# Nanobody variants against an AsnC/Lrp ligand-binding domain protein

The target is a Nitrososphaerota protein containing the ligand-binding domain of AsnC/Lrp transcription regulators; the sequence used may cover only one domain. Its modelled site spans a helix, neighbouring strands and a loop residue.

Target sequence: MIPIGFMFIECVEGSQDELLQRIKEIPGVAYAYKLDKTYNLVVKIESDSVEKFTLAIAQIRKSGNLLNTDTMVGFKS

Starting nanobody (VHH): QLQLVESGGGLVQAGGSMRLSCAASRNIVDYFMGWHRQAPGKQRELVAKIFILLPSYADSVKGRFTISRDNTKNTVYLQMNSLKVEDTAVYYCAADWDFGGYDYWGQGTQVTVSS

Computed backbone of the complex, before any changes:
């Protein structure tokens, strides 16, 4: 099974642009966009293995300035 | 601010089964969740962990224990089968946000396996 994910991020106010730039460089990040609601960013994660998928999420979480995340995980058939 | 409460511990005969539950006070999908145990006079040891879809187990429990989660209930489970006397310990639920070490711990639940 090949995992895909969408991580919704609430971040420290004012850190959206800097955080977006760092996240876009993480291997496995397909898209990252700013949002204008409670969640400030959405990140699409794709990878060819569960291990790589998990590592990408971990790297995003280690970026700093994240207050909360909510990740939806799916699979390509 | 994440609070964890374990339940399901108790006394069980060797060869038996038991399921531990860890209820979280908020959504845990993105946390690295783990079960640790501490036997009397021993250091706390990792038993099982799960992040997103990837479980991992200590060698001493592989094939006997299964970690799982139900994100709609903010709950992590440890299914323990083929229990042995050496599995006797206080079992702790723990959560790790940033892979720097487990930052949140429950108070523990006692598991006692009798011969």
């Amino acid at each position: 099974m090949i995992p895909i994910g969408f991580m919704f991020i609430e971040c420290v106010e004012g850190s959206q642009d800097e955080l977006l730039q760092r996240i876009k460089e993480i291997p496995g990040v397909a898209y990252a966009y700013k949002l204008d609601k409670t969640y400030n960013l959405v990140v699409k994660i794709e990878s060819d293995s569960v291990e790589k998928f998990t590592l990408a999420i971990a790297q995003i979480r280690k970026s700093g300035n994240l207050l909360n995340t909510d990740t939806m995980v799916g699979f390509k058939s | 601010q994440l609070q964890l409460v374990e339940s399901g511990g108790g006394l069980v005969q060797a060869g038996g089964s038991m399921r531990l539950s860890c209820a979280a006070s908020r959504n845990i999908v993105d946390y690295f969740m783990g079960w640790h145990r501490q036997a009397p006079g021993k250091q706390r040891e990792l038993v099982a962990k799960i992040f997103i879809l990837l479980p991992s187990y200590a060698d001493s429990v592989k094939g006997r224990f299964t970690i799982s989660r139900d994100n709609t209930k903010n709950t992590v489970y440890l299914q323990m089968n083929s229990l042995k006397v050496e599995d006797t310990a206080v079992y702790y639920c723990a959560a790790d946000w940033d892979f720097g070490g487990y930052d949140y711990w429950g108070q523990g639940t006692q598991v006692t396996v009798s011969s």

All structures and outcomes here are computed predictions, plausible but untested by experiment. Each trial mutates the template, meaning the best nanobody so far, and is compared with it. Residues are numbered sequentially along each chain, without an antibody numbering scheme.

## 1. Asparagine in place of Val29

Val29 lies in CDR1, and its contacts are unknown because the starting nanobody cannot be placed reliably on the target. With asparagine, the design is a better predicted binder and becomes the template. Asn29 hydrogen-bonds to target Asp70, suggesting that a polar side chain suits this strand better than valine does.

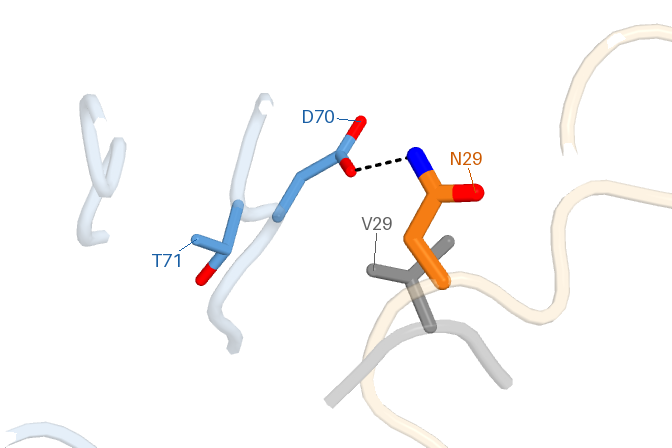
Asparagine (orange) in place of Val29 (gray), with target Asp70 and Thr71 (blue). The close-ups each come from a single predicted structure, whose polar contacts are dashed; the description keeps to bonds found in a majority of the models.

## 2. Histidine in place of Asn29

This mutation changes the residue bonded to target Asp70. The variant scores about level with the template, so asparagine stays. Histidine makes the same hydrogen bond, which probably matters more here than side-chain shape.

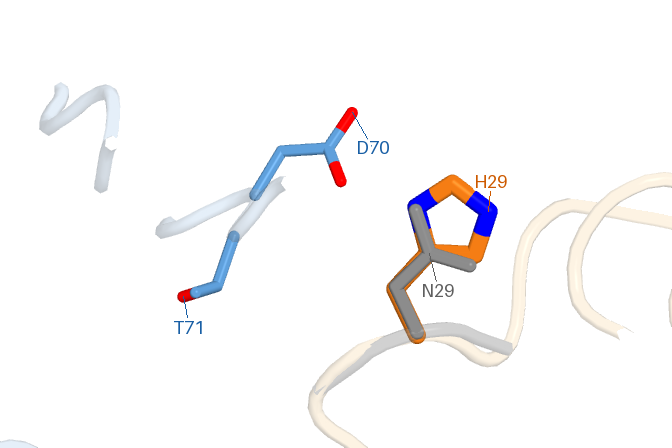
Histidine in place of Asn29, beside target Asp70 and Thr71.

## 3. Tryptophan in place of Phe32 and glycine in place of Phe99

Phe32 in CDR1 only grazes target Arg61, while Phe99 in CDR3 rests against target Arg61 and Lys62. The modelled interaction gets much stronger, and both mutations are carried forward.

Trp32 lies against target Ala58, Gly99 makes no lasting contact, and the nanobody shifts. Its Arg26 and Asn29 gain hydrogen bonds to the target backbone at Leu67 and Thr71, respectively, and its Asn27 backbone bonds to target Asn68. In CDR2, Ile52 leaves target Phe53, and Leu53 leaves target Pro3 and Val50. The small alanine may give tryptophan room while glycine lets CDR3 settle, but neither mutation can be credited alone.

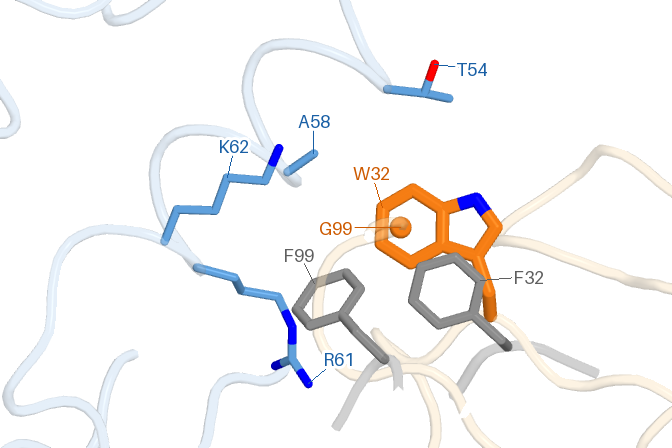
Tryptophan in place of Phe32 and glycine in place of Phe99, with target Thr54, Ala58, Arg61 and Lys62.

## 4. Glycine in place of Asp30

Asp30 in CDR1 hydrogen-bonds to target Thr69 and Thr71 and, through its backbone, to target Arg61. It also sits against the like-charged target Asp70. The variant scores far below the template and is dropped. No reliable pose emerges, suggesting that the aspartate anchors the loop despite the nearby negative charge.

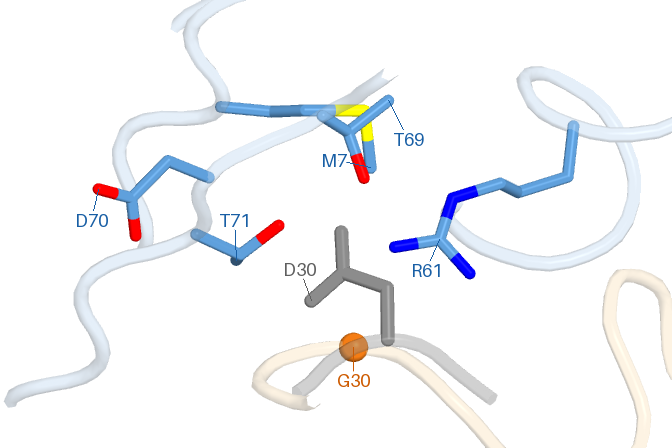
Glycine in place of Asp30, with target Arg61, Thr69, Asp70 and Thr71.

## 5. Tyrosine in place of Trp97

Trp97 in CDR3 lies against target Arg61, Leu66 and Asn68 and hydrogen-bonds with that arginine. Tyrosine gives a much poorer predicted binder and is not kept. It holds only the arginine contacts, and the nanobody's bonds to target Leu67, Asn68 and Thr71 gained in trial 3 disappear. The smaller ring probably cannot span helix, loop and strand.

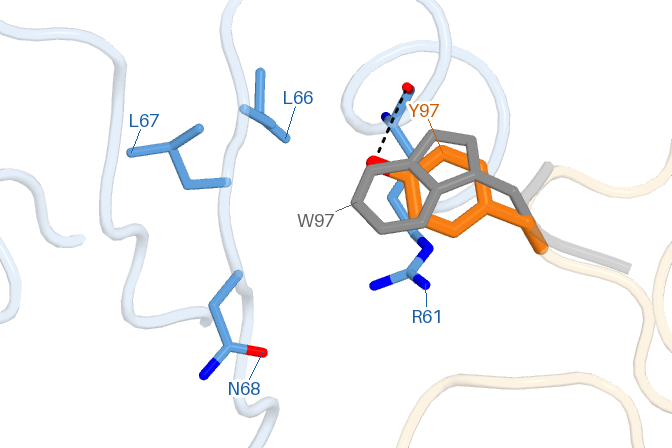
Tyrosine in place of Trp97, with target Arg61, Leu66, Leu67 and Asn68.

## 6. Tyrosine in place of Leu53

Leu53 in CDR2 contacts target Phe75. The tyrosine variant scores above the template and replaces it. Tyr53 reaches both Val73 and Phe75 of the target, likely because its ring covers more of this hydrophobic strand surface. Nanobody Ile52 also regains target Phe53, and the backbone of nanobody Asp98 bonds to target Lys62.

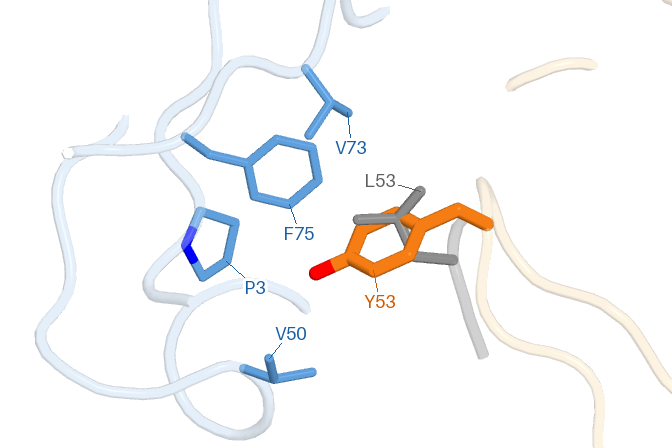
Tyrosine in place of Leu53, with target Pro3, Val50, Val73 and Phe75.

## 7. Glutamate in place of Trp97

In the current template, Trp97 touches target Arg61, Leu66, Leu67 and Asn68. The modelled interaction gets much weaker with glutamate, so tryptophan remains. The variant has no dependable placement; a charge complementary to the target arginine apparently cannot replace broad aromatic packing.

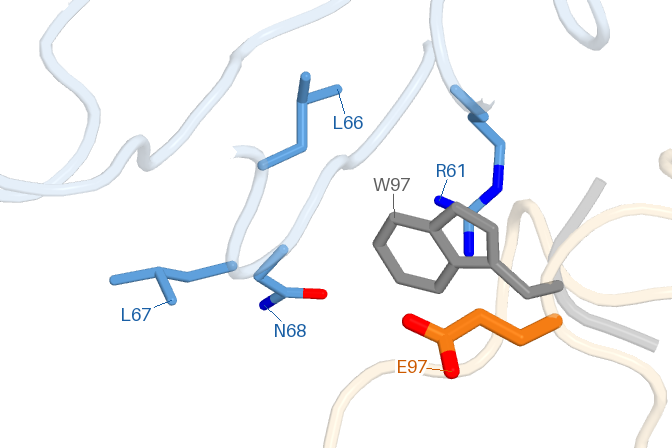
Glutamate in place of Trp97, with target Arg61, Leu66, Leu67 and Asn68.

## 8. Tyrosine in place of Asp98

Asp98 in CDR3 sits against target Arg61 and Lys62, its backbone bonded to the lysine. Tyrosine scores far below the template, which stands. Tyr98 still touches the lysine but loses the bond and the arginine contact, while nanobody Ile52 loses contact with target Val73. A small acid probably suits this basic pair better than a bulky neutral ring.

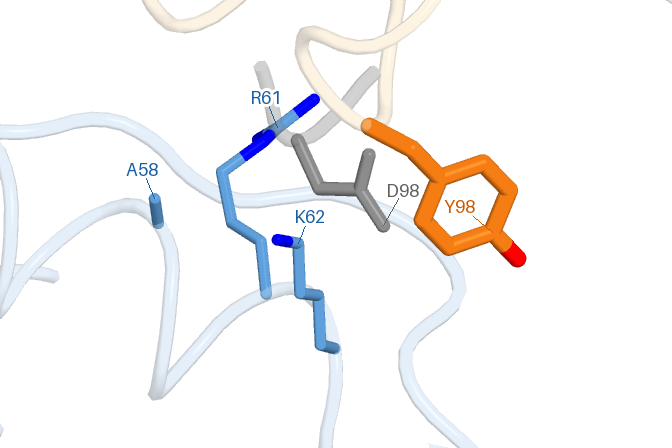
Tyrosine in place of Asp98, with target Ala58, Arg61 and Lys62.

## 9. Tyrosine in place of Phe51

Phe51 in CDR2 rests on Thr54 and Ile57 of the target helix. The variant is a much poorer predicted binder and is set aside. Tyr51 keeps both contacts, but nanobody Asp30 loses its backbone bond to target Arg61, and nanobody Ile52 leaves target Phe53. The added hydroxyl may fit poorly and displace the neighbouring loops.

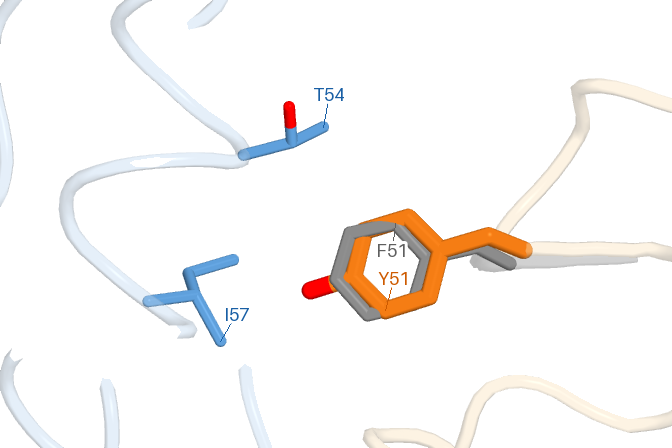
Tyrosine in place of Phe51, beside target Thr54 and Ile57.

## 10. Threonine in place of Arg26

Arg26 in CDR1 hydrogen-bonds to the backbone of target Leu67. The modelled interaction is essentially unchanged, and the template keeps arginine. Thr26 merely brushes target Asn68, so the lost bond appears dispensable.

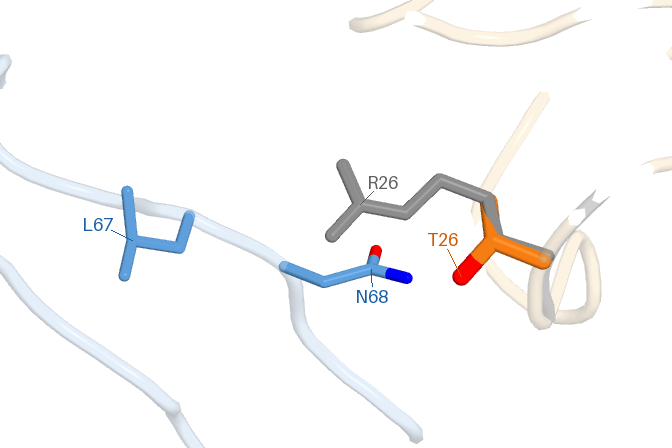
Threonine in place of Arg26, beside target Leu67 and Asn68.

## 11. Glycine in place of Trp32 and tyrosine in place of Trp97

Trp32 covers target Ala58, and Trp97 reaches from target Arg61 to Leu66, Leu67 and Asn68. Together the mutations score far below the template, and neither is kept. Gly32 has no stable contact, and Tyr97 touches only the arginine. Nanobody Asn27 loses its bond to target Asn68, and nanobody Asp98 leaves target Arg61. Tyr97 alone is very costly in trial 5, so the share due to glycine is unknown.

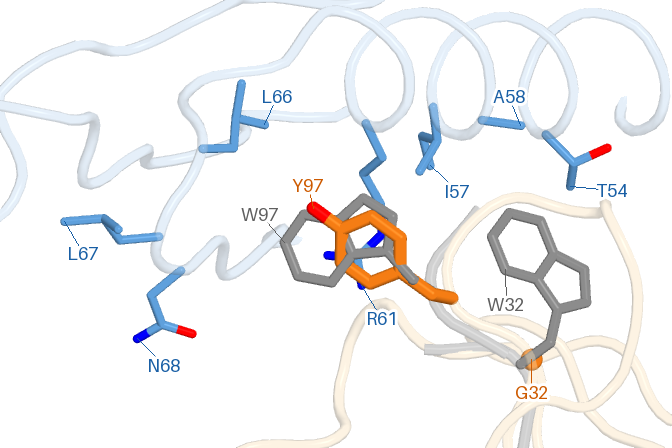
Glycine in place of Trp32 and tyrosine in place of Trp97, with target residues including Ala58, Arg61, Leu66 and Asn68.

## 12. Serine in place of Asn29

Asn29 now bonds to target Asp70 and the backbone of target Thr71. Serine gives a comparable predicted binder, leaving the template unchanged. It keeps only the bond to the aspartate, which asparagine and histidine also make and which seems sufficient here.

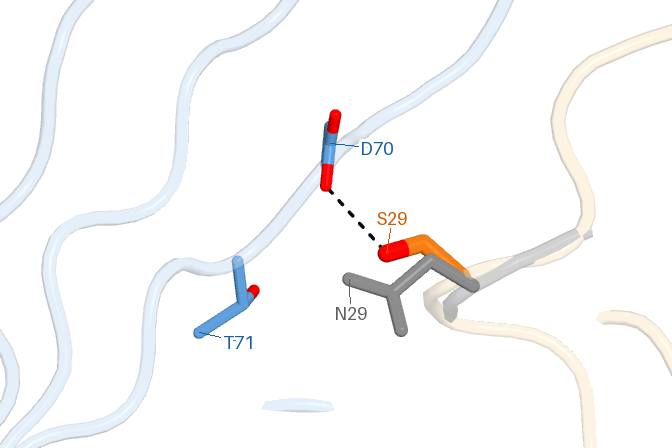
Serine in place of Asn29, beside target Asp70 and Thr71.

## 13. Asparagine in place of Asp30 and threonine in place of Pro55

Asp30 forms a hydrogen-bond network with target Arg61, Thr69, Asp70 and Thr71, whereas Pro55 in CDR2 has no persistent target contact. The modelled interaction gets far weaker, and both mutations are discarded. The nanobody can no longer be positioned with confidence. An amide may disrupt bonds that the carboxylate accepts, or losing proline may reshape CDR2; this trial cannot separate the two.

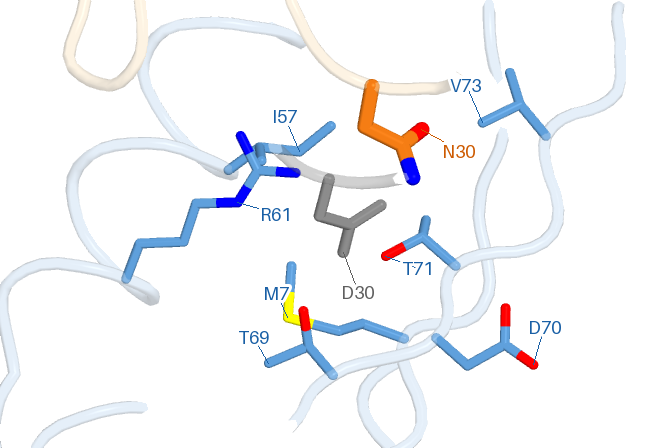
Asparagine in place of Asp30, with target residues including Arg61, Thr69, Asp70 and Thr71.

## 14. Aspartate in place of Trp97

This mutation replaces the ring lying against target Arg61, Leu66, Leu67 and Asn68. The result is a far poorer predicted binder, and the template stands. As with glutamate, no trustworthy pose is found, again suggesting a need for a large aromatic surface.

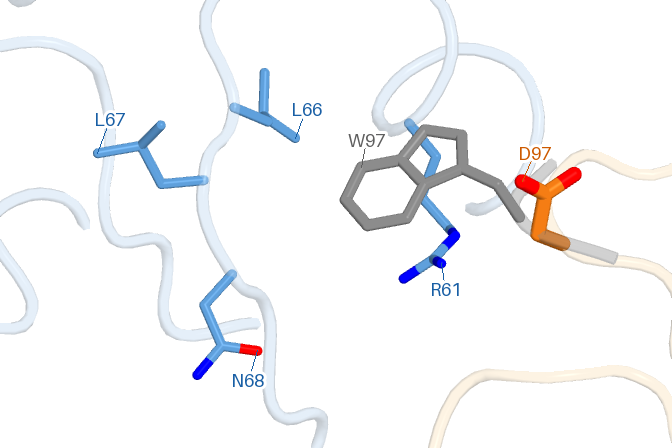
Aspartate in place of Trp97, with target Arg61, Leu66, Leu67 and Asn68.

## 15. Tryptophan in place of Tyr31

Tyr31 in CDR1 makes only glancing contact with target Arg61 and Asn68. The variant scores far below the template and is dropped. Trp31 just brushes the arginine, so its own contacts do not explain the result.

Nearby contacts rearrange: nanobody Asp30 gains a salt bridge to target Arg61 but stops packing against target Thr69, while nanobody Asn27 and Asn29 lose bonds to target Asn68 and Thr71. Nanobody Arg26 and Trp97 pick up target Asn68 and Thr69, respectively. The larger ring may be distorting CDR1.

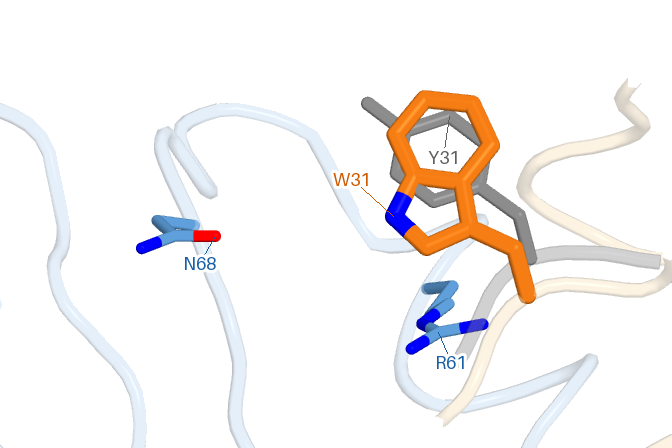
Tryptophan in place of Tyr31, beside target Arg61 and Asn68.

## 16. Tryptophan in place of Ile52 and methionine in place of Leu54

In CDR2, Ile52 contacts target Phe53 and Val73, and Leu54 contacts target Val50. The modelled interaction gets much weaker, and neither mutation is retained. Both new residues keep those contacts, and Trp52 adds target Ile57 and Thr71. However, nanobody Asp30 loses its backbone bond to target Arg61, and nanobody Tyr53 leaves target Val73. Crowding is plausible, although neither mutation is tested alone.

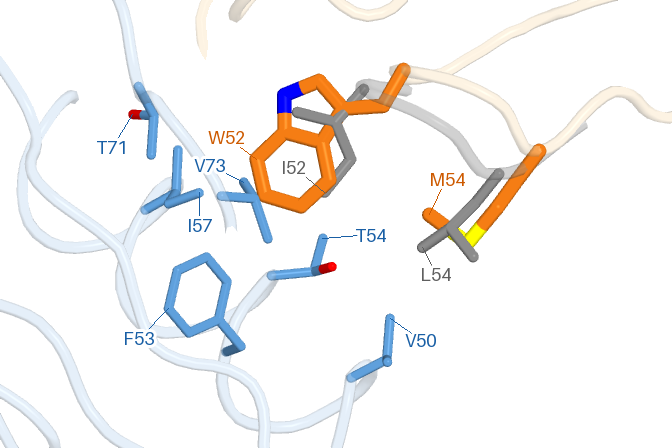
Tryptophan in place of Ile52 and methionine in place of Leu54, with target residues including Val50, Phe53, Ile57, Thr71 and Val73.

## The best design and what the target favors

The best design carries Asn29, Trp32, Tyr53 and Gly99 from trials 1, 3 and 6. It is a far better predicted binder than the start, with a confidently modelled interface.

Final sequence: QLQLVESGGGLVQAGGSMRLSCAASRNINDYWMGWHRQAPGKQRELVAKIFIYLPSYADSVKGRFTISRDNTKNTVYLQMNSLKVEDTAVYYCAADWDGGGYDYWGQGTQVTVSS

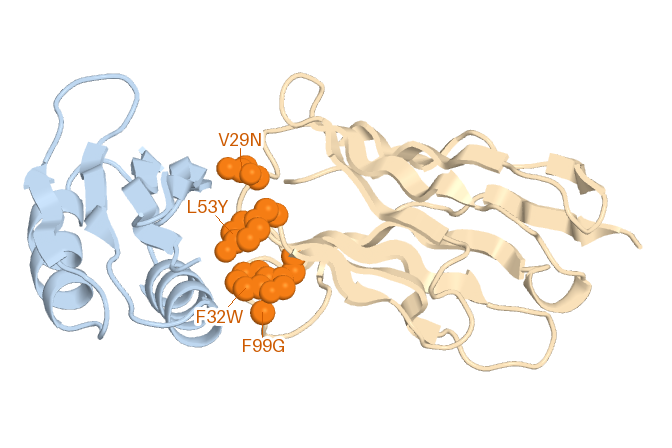
The final complex, with the target pale blue, the nanobody pale orange and side chains that differ from the start as orange spheres.

The predictions favor a nanobody anchored by Asp30, bonded to the target strand from Thr69 to Thr71, and by Trp97, spanning target Arg61 and Leu66 to Asn68. They also favor a small acid at nanobody position 98, beside target Arg61 and Lys62, and the pairing of nanobody Trp32 with Gly99. In CDR2, Phe51, Ile52, Tyr53 and Leu54 cover the target's largely hydrophobic helix and strand surface. Nanobody position 29 accepts several hydrogen-bond partners for target Asp70, and position 26 tolerates threonine.

The predictions disfavor removing the nanobody's Asp30 side chain, putting smaller or acidic residues at 97, and adding bulk at 31, 51 or 98, as well as Trp52 combined with Met54. Extra contacts at one position appear to be worth little when the neighbouring hydrogen bonds and packing are disturbed.